# Edits to a nanobody against a bacterial flavin reductase-like protein

The target was a bacterial flavin reductase-like domain-containing protein.

Target sequence: MSVQPVEISKAYRLLQVGSTTMISAKYDGVENVMSAAWVGLAGERKVVAYIGTQAFTRQLVEKSGYFVVQIPVVSQMATVLYAGGRSSADAPDKNDTIPFFYQPEFDLPLVAGCAGWLVCKVMPYPDIQQQHNLFMGDIVAAWSDDRVFRNGHWIFDDAPDELRTVHYVAGGQFYAIGKGSKFDHGPGQD

Starting nanobody, numbered sequentially like the target: QVQLVESGGGLVQTGGSLRLSCAASGRTSSIALVGWFRQAPGKEREFVSSIFWDVDQTFYANSVKGRFTISRDNAKNTVYLQMNSLKAEDTAVYYCAAERKGRVYYVSEEKYNYWGQGTQVTVSS

Co-folded model of the target and the binder:
């Protein structure tokens, strides 16, 4: 084992071992979903998402002021790859078959089959949005599939493997979340 | 056009189990979601559970979580509701219902396009 340099143009991929997401939005009856690998927390109740100018979903987010972040699972790898703008000659019909559902409180499409959903209200920071394509959002609602997320914690060991979260690492490659370990230690995290 | 036929209702003692079936026929390819509602005497009909036809996504009312399990057998075009640990308050007519593909509002009975005739479940002490 040795330390080796990583080419700067690929260095960002070292951070692409986190949860892969999908972002959906809706405005004036038009809805869309995209895959998003560059979503993170900006605090316990805030997310930050990179949404490029080429993404159709971006204009829906800008106009509606809302986006949904969903946490996909193993059974959805093909959907995640397709929604990310990747196409395969073997892929079945795509956005026409993505199953959405709605919670009564929000006119926002949630992707069925995911393990978690976050409804985010866009915070108005137009300079960061224009210059850096970053959308900060307040989390105003959240739901989970309680087979794998209970009492505020992810739990995969008792669930079918197809419900594990997926982690896209570039090049068409996914990993599923692995075996968990729990350590008794220190402070701070619930 | 979709037709739904429930079966499996009956009389059972508290703590017992029943399995309801909902057989779908007709244009079942148009179905997005199949659900169960129930109506006790003198009460409004309420959501119990639902399942997507083609996706592994289920929904449960809080009052039945952990006791009821919804499942499907797409080869038989049938949805099942396994009801365990039954209580007197589970006594009701149980209705199977389906939503067409499109926007799915699983808890809102007015969004369901097709309804069965209902099957009586009676839980006695």
């Amino acid at each position: 084992m040795s330390v080796q340099p990583v080419e700067i143009s690929k260095a960002y991929r070292l951070l692409q071992v986190g949860s892969t997401t999908m972002i959906s939005a809706k405005y004036d009856g038009v809805e869309n979903v995209m895959s998003a690998a560059w979503v993170g927390l900006a605090g316990e109740r805030k997310v930050v998402a990179y949404i490029g100018t080429q993404a159709f979903t971006r204009q829906l987010v800008e106009k509606s002021g809302y986006f949904v972040v969903q946490i996909p699972v193993v059974s959805q790898m093909a959907t995640v790859l397709y929604a990310g703008g990747r196409s395969s000659a073997d892929a079945p019909d795509k956005n026409d078959t993505i199953p959405f559902f709605y919670q009564p409180e929000f006119d926002l499409p949630l992707v069925a089959g995911c393990a978690g959903w976050l409804v985010c209200k866009v915070m108005p920071y137009p300079d960061i949005q224009q210059q850096h394509n970053l959308f900060m959002g307040d989390i105003v609602a959240a739901w989970s599939d309680d087979r794998v997320f209970r009492n505020g914690h992810w739990i995969f060991d008792d669930a079918p493997d197809e419900l594990r979260t997926v982690h896209y690492v570039a090049g068409g490659q996914f990993y599923a979340i692995g075996k968990g370990s729990k350590f008794d230690h220190g402070p701070g995290q619930d | 056009q979709v037709q739904l036929v429930e079966s499996g209702g009956g009389l059972v003692q508290t703590g017992g189990s029943l399995r309801l079936s909902c057989a779908a026929s007709g244009r079942t390819s148009s179905i997005a979601l199949v659900g169960w509602f129930r109506q006790a005497p003198g009460k409004e009909r309420e959501f119990v559970s639902s399942i997507f036809w083609d996706v592994d996504q289920t929904f449960y009312a809080n009052s039945v979580k952990g006791r009821f399990t919804i499942s499907r057998d797409n080869a038989k075009n049938t949805v099942y509701l396994q009801m365990n640990s039954l209580k007197a308050e589970d006594t009701a007519v149980y209705y199977c219902a389906a939503e067409r593909k499109g926007r799915v509002y699983y808890v809102s009975e007015e969004k369901y396009n097709y309804w069965g005739q209902g099957t009586q479940v009676t839980v006695s002490s």

All structures and binding outcomes here were computed, not measured.

1. Adding Phe52 to Leu, Phe59 to Ser and Val104 to Ile to the starting binder made predicted binding much weaker. In that parent, all three positions touched the target's Phe101. The binder's Phe52 also lay against the target's Pro99 and Ala112, and its Val104 made a backbone hydrogen bond with the target's Tyr102. The mutant could not be placed reliably. Removing two aromatic rings from a hydrophobic patch was a plausible cause, though the edits were not separated.

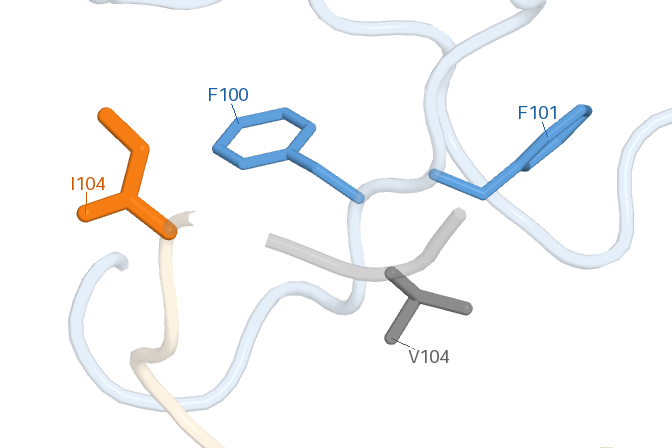
Val104 to Ile, overlaid on the parent's pose near target Phe100 and Phe101, with the old side chain gray, the new one orange and target residues blue. Only one of the repeated predictions is pictured each time, with dashes for its possible hydrogen bonds; the description keeps to bonds found in a majority of the models.

2. Val55 to Ile, in CDR2, left the nanobody a stronger predicted binder. Both side chains rested on the target's Pro99 and Ala112, so the gain came without a new partner. Isoleucine keeps valine's branched shape and adds one carbon, which probably filled this nonpolar spot a little better. This mutant became the parent.

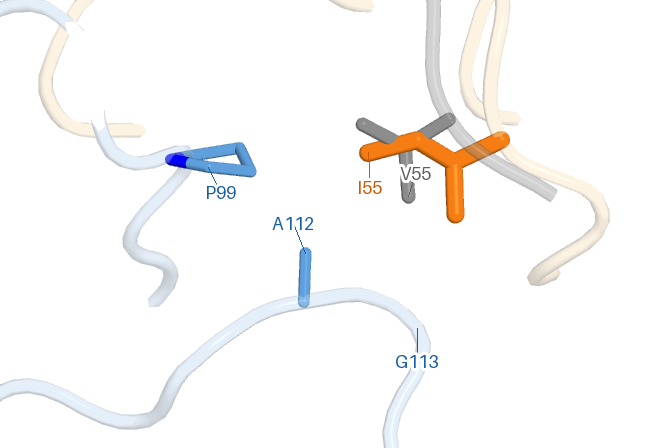
Val55 to Ile beside target Pro99, Ala112 and Gly113.

3. Once Gly102 to Leu, Arg103 to Gly and Tyr105 to Met were in CDR3, computed affinity was much lower. In the parent, Gly102 grazed the target's Phe100, Arg103 formed a salt bridge with the target's Glu31, and both Arg103 and Tyr105 leaned on the target's Tyr102. No dependable binding mode emerged, so there were no new contacts to explain the loss.

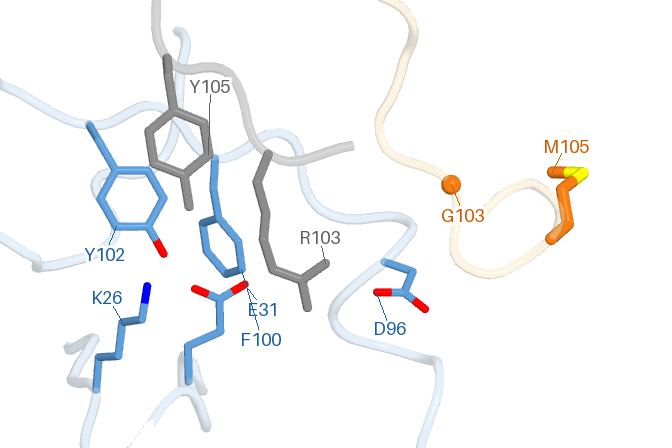
Arg103 to Gly and Tyr105 to Met, overlaid on the parent's pose near target Glu31, Phe100 and Tyr102.

4. Introducing Asp56 to Glu, Val104 to Ile and Tyr106 to Phe weakened predicted binding. Glu56 kept a backbone hydrogen bond to the target's Arg147 but lost aspartate's salt bridge to it. Phe106, lacking the hydroxyl, touched the target's Gln103 without hydrogen bonding to it, while Ile104 reproduced valine's contacts. The two lost polar interactions were the likeliest cost, and new hydrogen bonds from the binder's Gln57 to the target's Cys114 and Asp145 evidently did not compensate.

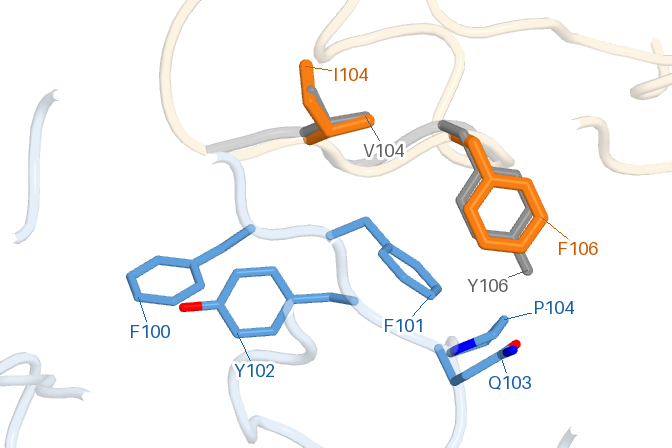
Val104 to Ile and Tyr106 to Phe along target Phe100 to Pro104.

5. Gly102 to Leu, Tyr105 to Met and Val107 to Tyr gave a stronger predicted binder. Where glycine had offered almost nothing, Leu102 lay against the target's Thr97 and Pro99 and made a backbone hydrogen bond with its Phe100. Met105 kept the contact with the target's Tyr102, and Tyr107 covered the target's Gln103 as well as the Pro104 that valine had reached. The binder's Arg103 left the target's Tyr102 and bonded to the target backbone at Asn95 and Ile98. CDR3 seemed to grip more of this loop, though no single edit could take the credit. All three were carried forward.

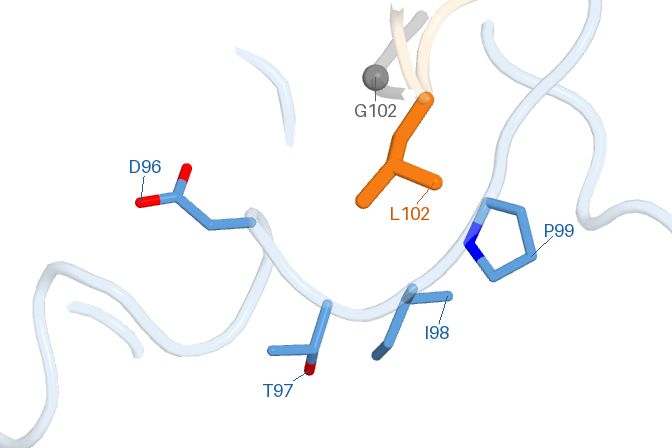
Gly102 to Leu beside target Asp96, Thr97, Ile98 and Pro99.

6. With Gln57 to Met, Arg103 to Tyr and Tyr106 to His in the sequence, modelled affinity fell sharply. The parent's Gln57 had rested on the target's Trp117 and hydrogen bonded to its Gly113 backbone, Arg103 had paired with the target's Glu31, and Tyr106 had bonded to the target's Gln103. The mutant's position was uncertain. Methionine cannot replace an amide's hydrogen bond, tyrosine lacks the charge and histidine has a shorter reach, so any of them could have contributed.

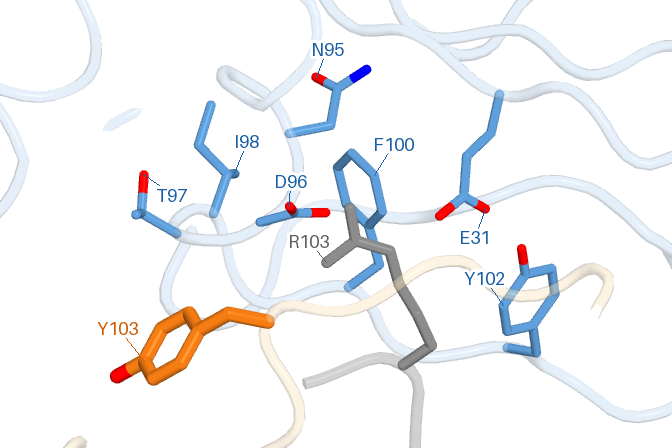
Arg103 to Tyr, overlaid on the parent's pose near target Glu31, Asn95, Ile98 and Phe100.

7. Adding Ile55 to Tyr made predicted binding weaker. The ring still met the target's Pro99, but the neighbouring binder residue, Asp56, lost its salt bridge to the target's Arg147. The binder's Phe52 and Gln57 picked up contacts, while its Arg103 lost some contact with the target's Asn95. Since isoleucine had beaten valine here, the site appeared to welcome a little extra bulk, whereas a whole ring probably nudged CDR2 out of place.

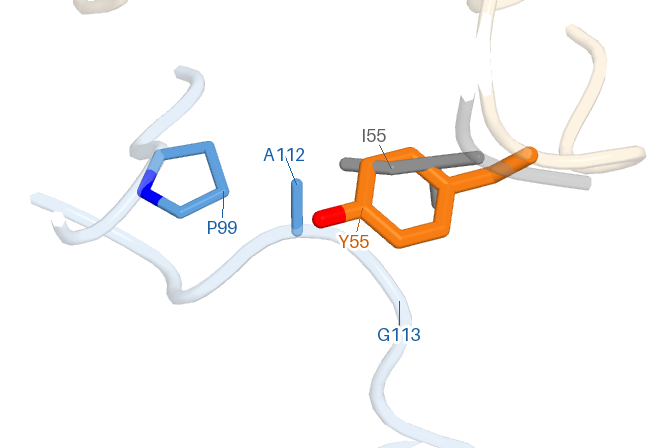
Ile55 to Tyr beside target Pro99, Ala112 and Gly113.

8. Phe52 to Tyr, Ile55 to Phe and Asp56 to Leu left a far weaker predicted binder. In the parent these CDR2 positions met the target's Ala112, Pro99 and Arg147, respectively. The mutant had no trustworthy placement. It again put a ring at position 55, and leucine could not pair with the arginine's charge, so two suspected liabilities came together.

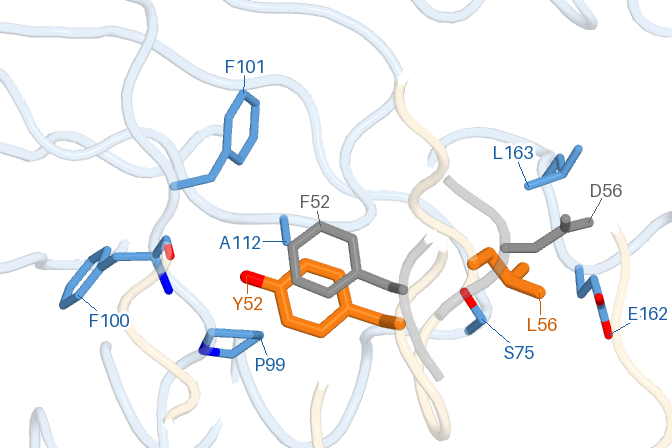
Asp56 to Leu and Phe52 to Tyr, with target Pro99, Phe101 and Ala112 among the residues shown.

9. Once Glu99 to Gln, Lys101 to Gly and Arg103 to Gly were in CDR3, predicted affinity was higher. Binder positions 99 and 101 had no persistent target contact before or after. Gly103 gave up the salt bridge to the target's Glu31 and the bonds to its backbone, and only brushed its Phe100. Meanwhile the binder's Leu102 gained the target's Asp96, and its Tyr107 gained the target's Tyr102. A less charged, more flexible loop may have settled closer, but the contacts explained the gain only in part. This became the parent. It contained all three edits of mutant 3, showing how much their effect depended on the surrounding sequence.

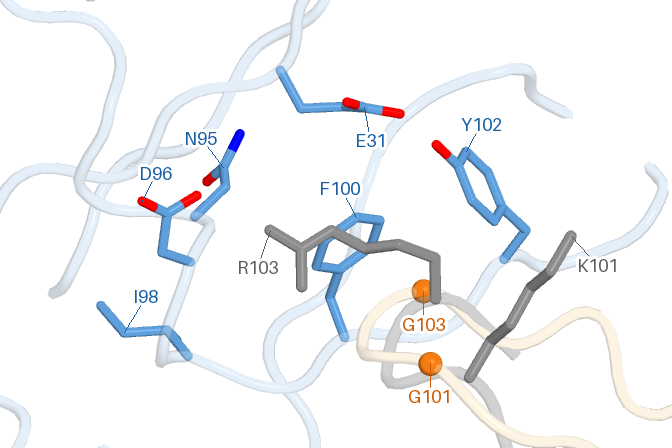
Arg103 to Gly and Lys101 to Gly near target Glu31, Asn95, Asp96 and Phe100.

10. Introducing Val104 to Glu made computed binding much weaker. Valine had sat against the target's Phe101 while its backbone hydrogen bonded with the target's Phe100 and Tyr102, much like a short pair of strands. Glutamate lost all of this and merely touched the target's Tyr102, and the binder's Leu102 lost its backbone bond too. A carboxylate is costly to bury against an aromatic ring, and it probably pulled the paired backbones apart.

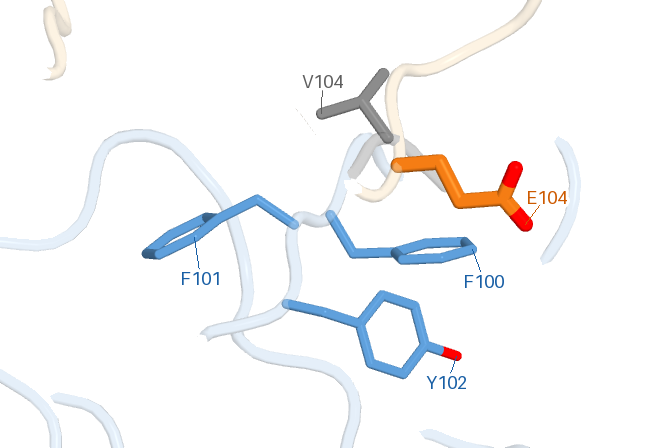
Val104 to Glu beside target Phe100, Phe101 and Tyr102.

11. Tyr107 to Pro left the nanobody a much weaker predicted binder. The tyrosine had spread across the target's Tyr102, Gln103 and Pro104, and the mutant could not be positioned with any certainty. Since valine had served here in earlier parents, the smaller size was probably only part of the cost. Proline also restricts the backbone and removes its amide hydrogen, which may have distorted CDR3.

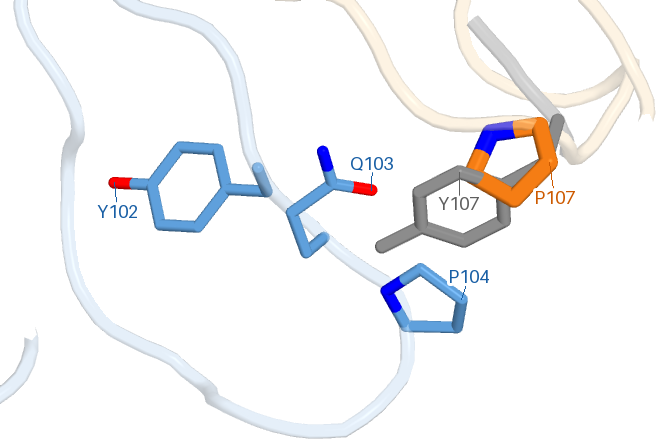
Tyr107 to Pro beside target Tyr102, Gln103 and Pro104.

12. With Leu102 to Ile, Tyr106 to Phe and Tyr107 to Glu in place, predicted affinity dropped steeply. The parent's Leu102 had touched the target's Asp96, Thr97 and Pro99, while the two tyrosines covered the target's Tyr102 to Pro104. No reliable complex was obtained. The edits moved a branch nearer the backbone, removed the hydroxyl that bonded to the target's Gln103 and swapped a ring for a charge, and their separate costs were unknown.

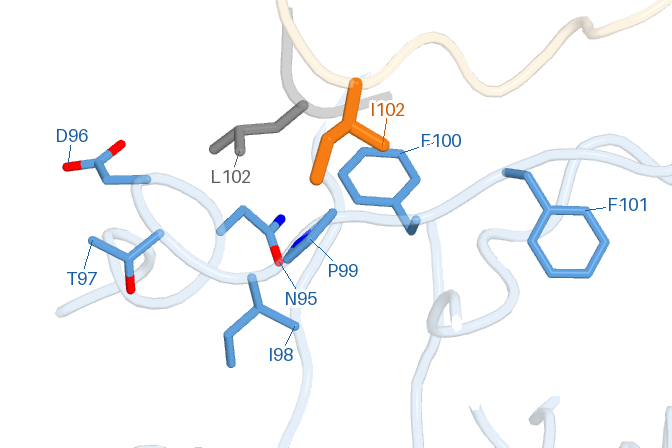
Leu102 to Ile, overlaid on the parent's pose along target Asn95 to Phe101.

13. Adding Gly103 to Ser, Val104 to Phe and Tyr106 to Arg greatly weakened modelled binding. In the parent, Gly103 hardly met the target, Val104 held the backbone pairing beside the target's Phe101, and Tyr106 bonded to the target's Gln103. The mutant's binding mode was unresolved. A phenyl ring may have been too large at such a close approach, although the other edits could also have been responsible.

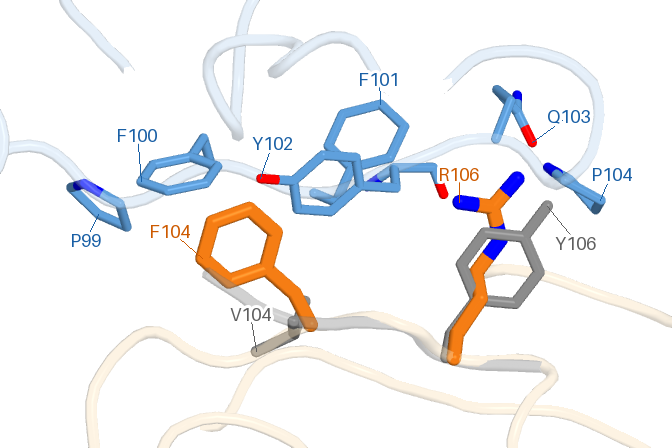
Val104 to Phe and Tyr106 to Arg, overlaid on the parent's pose along target Pro99 to Pro104.

14. Val104 to Asn gave a far weaker predicted binder. Asparagine kept both backbone hydrogen bonds, to the target's Phe100 and Tyr102, but lost the contact with its Phe101. The binder's Tyr106 took up contact with that ring, and its Leu102 again lost the backbone bond to the target's Phe100. Together with the glutamate result, this suggested that position 104 needed a nonpolar side chain as well as a well-placed backbone.

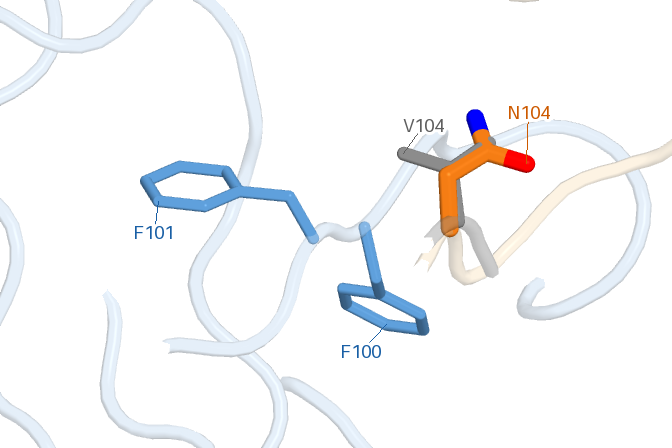
Val104 to Asn beside target Phe100 and Phe101.

15. Once Phe52 to Asp, Asp56 to Asn and Leu102 to Arg were in the sequence, computed affinity was lower. Asp52 scarcely reached the target's Ala112, and Asn56 kept the backbone hydrogen bond to the target's Arg147 but not the salt bridge. The binder's Gln57 shifted from the target's Trp117 to its Ala112. Arg102 bonded to the target backbone at Asn95, Asp96 and Ile98, while giving up leucine's contacts with Thr97 and Pro99. Those new bonds apparently did not offset the losses, though arginine was never tested alone.

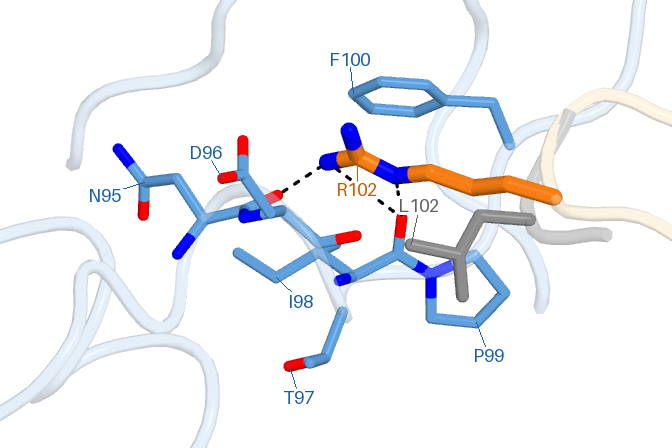
Leu102 to Arg along target Asn95 to Phe100.

16. Introducing Phe52 to Gln, Ile55 to Trp and Tyr106 to Thr made predicted binding much weaker. The parent's Phe52 and Ile55 had together covered the target's Ala112 and Pro99, and Tyr106 had reached its Gln103. No credible placement was found for the mutant. Tryptophan may have crowded a site where tyrosine had already fared poorly, while the other two edits removed aromatic contact surface.

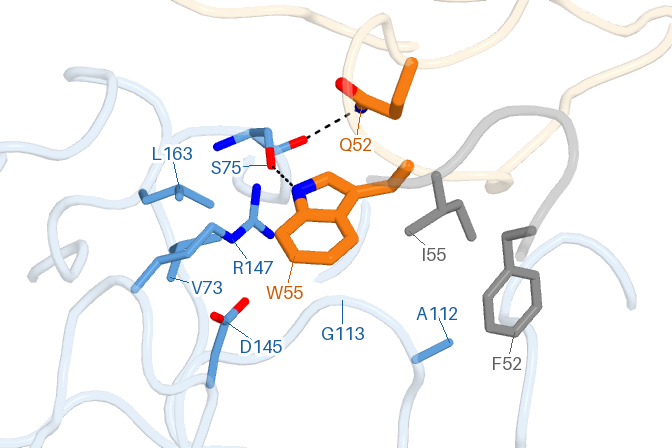
Ile55 to Trp and Phe52 to Gln near target Ala112, Gly113, Asp145 and Arg147.

17. Asp56 to Asn, Phe59 to Leu and Gly103 to Glu left a much weaker predicted binder. Asn56 again lost the salt bridge to the target's Arg147, and Leu59 only skimmed the target's Phe101, where the ring had made firm contact. Glu103 brought a negative charge up against the target's Glu31, where repulsion would be expected. All three changes looked unfavorable, and extra contacts from the binder's Phe52 and Gln57 did not rescue the mutant.

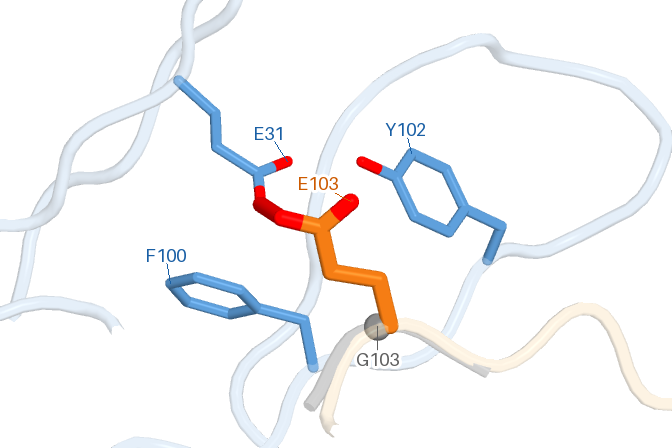
Gly103 to Glu near target Glu31, Phe100 and Tyr102.

The best design was mutant 9, with a confidently modelled interface and much stronger predicted binding than the start. It carried Val55 to Ile, Glu99 to Gln, Lys101 to Gly, Gly102 to Leu, Arg103 to Gly, Tyr105 to Met and Val107 to Tyr.

Final sequence: QVQLVESGGGLVQTGGSLRLSCAASGRTSSIALVGWFRQAPGKEREFVSSIFWDIDQTFYANSVKGRFTISRDNAKNTVYLQMNSLKAEDTAVYYCAAQRGLGVMYYSEEKYNYWGQGTQVTVSS

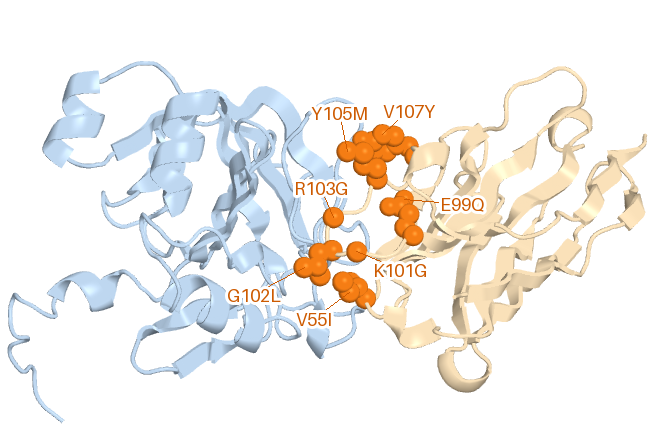
The final complex, with the target pale blue, the binder pale orange and the side chains that differ from the start as orange spheres.

The predictions favored a binder whose CDR3 ran along the target's loop from Asp96 to Pro104, pairing backbone to backbone with Phe100 and Tyr102. The clearest preference was at binder position 104, for a compact nonpolar side chain such as valine against the target's Phe101. Around it, the best design used Leu102 against the target's Asp96, Thr97 and Pro99, Met105 on the target's Tyr102, Tyr106 hydrogen bonded to the target's Gln103, and Tyr107 across the target's Tyr102 to Pro104.

In CDR2, the predictions favored a medium aliphatic side chain, Ile55, over the target's Pro99 and Ala112. The binder's Phe52 and Phe59 covered the target's Ala112 and Phe101, its Asp56 paired with the target's Arg147, and its Gln57 met the target's Gly113 backbone and Trp117. Support for those four came from contacts and combined edits only.

Single edits argued against a polar or charged residue at binder position 104, a proline at 107 and an aromatic ring at 55. Combined edits suggested also avoiding an acid at 103, next to the target's Glu31, and the loss of either the Asp56 salt bridge or the Tyr106 hydroxyl.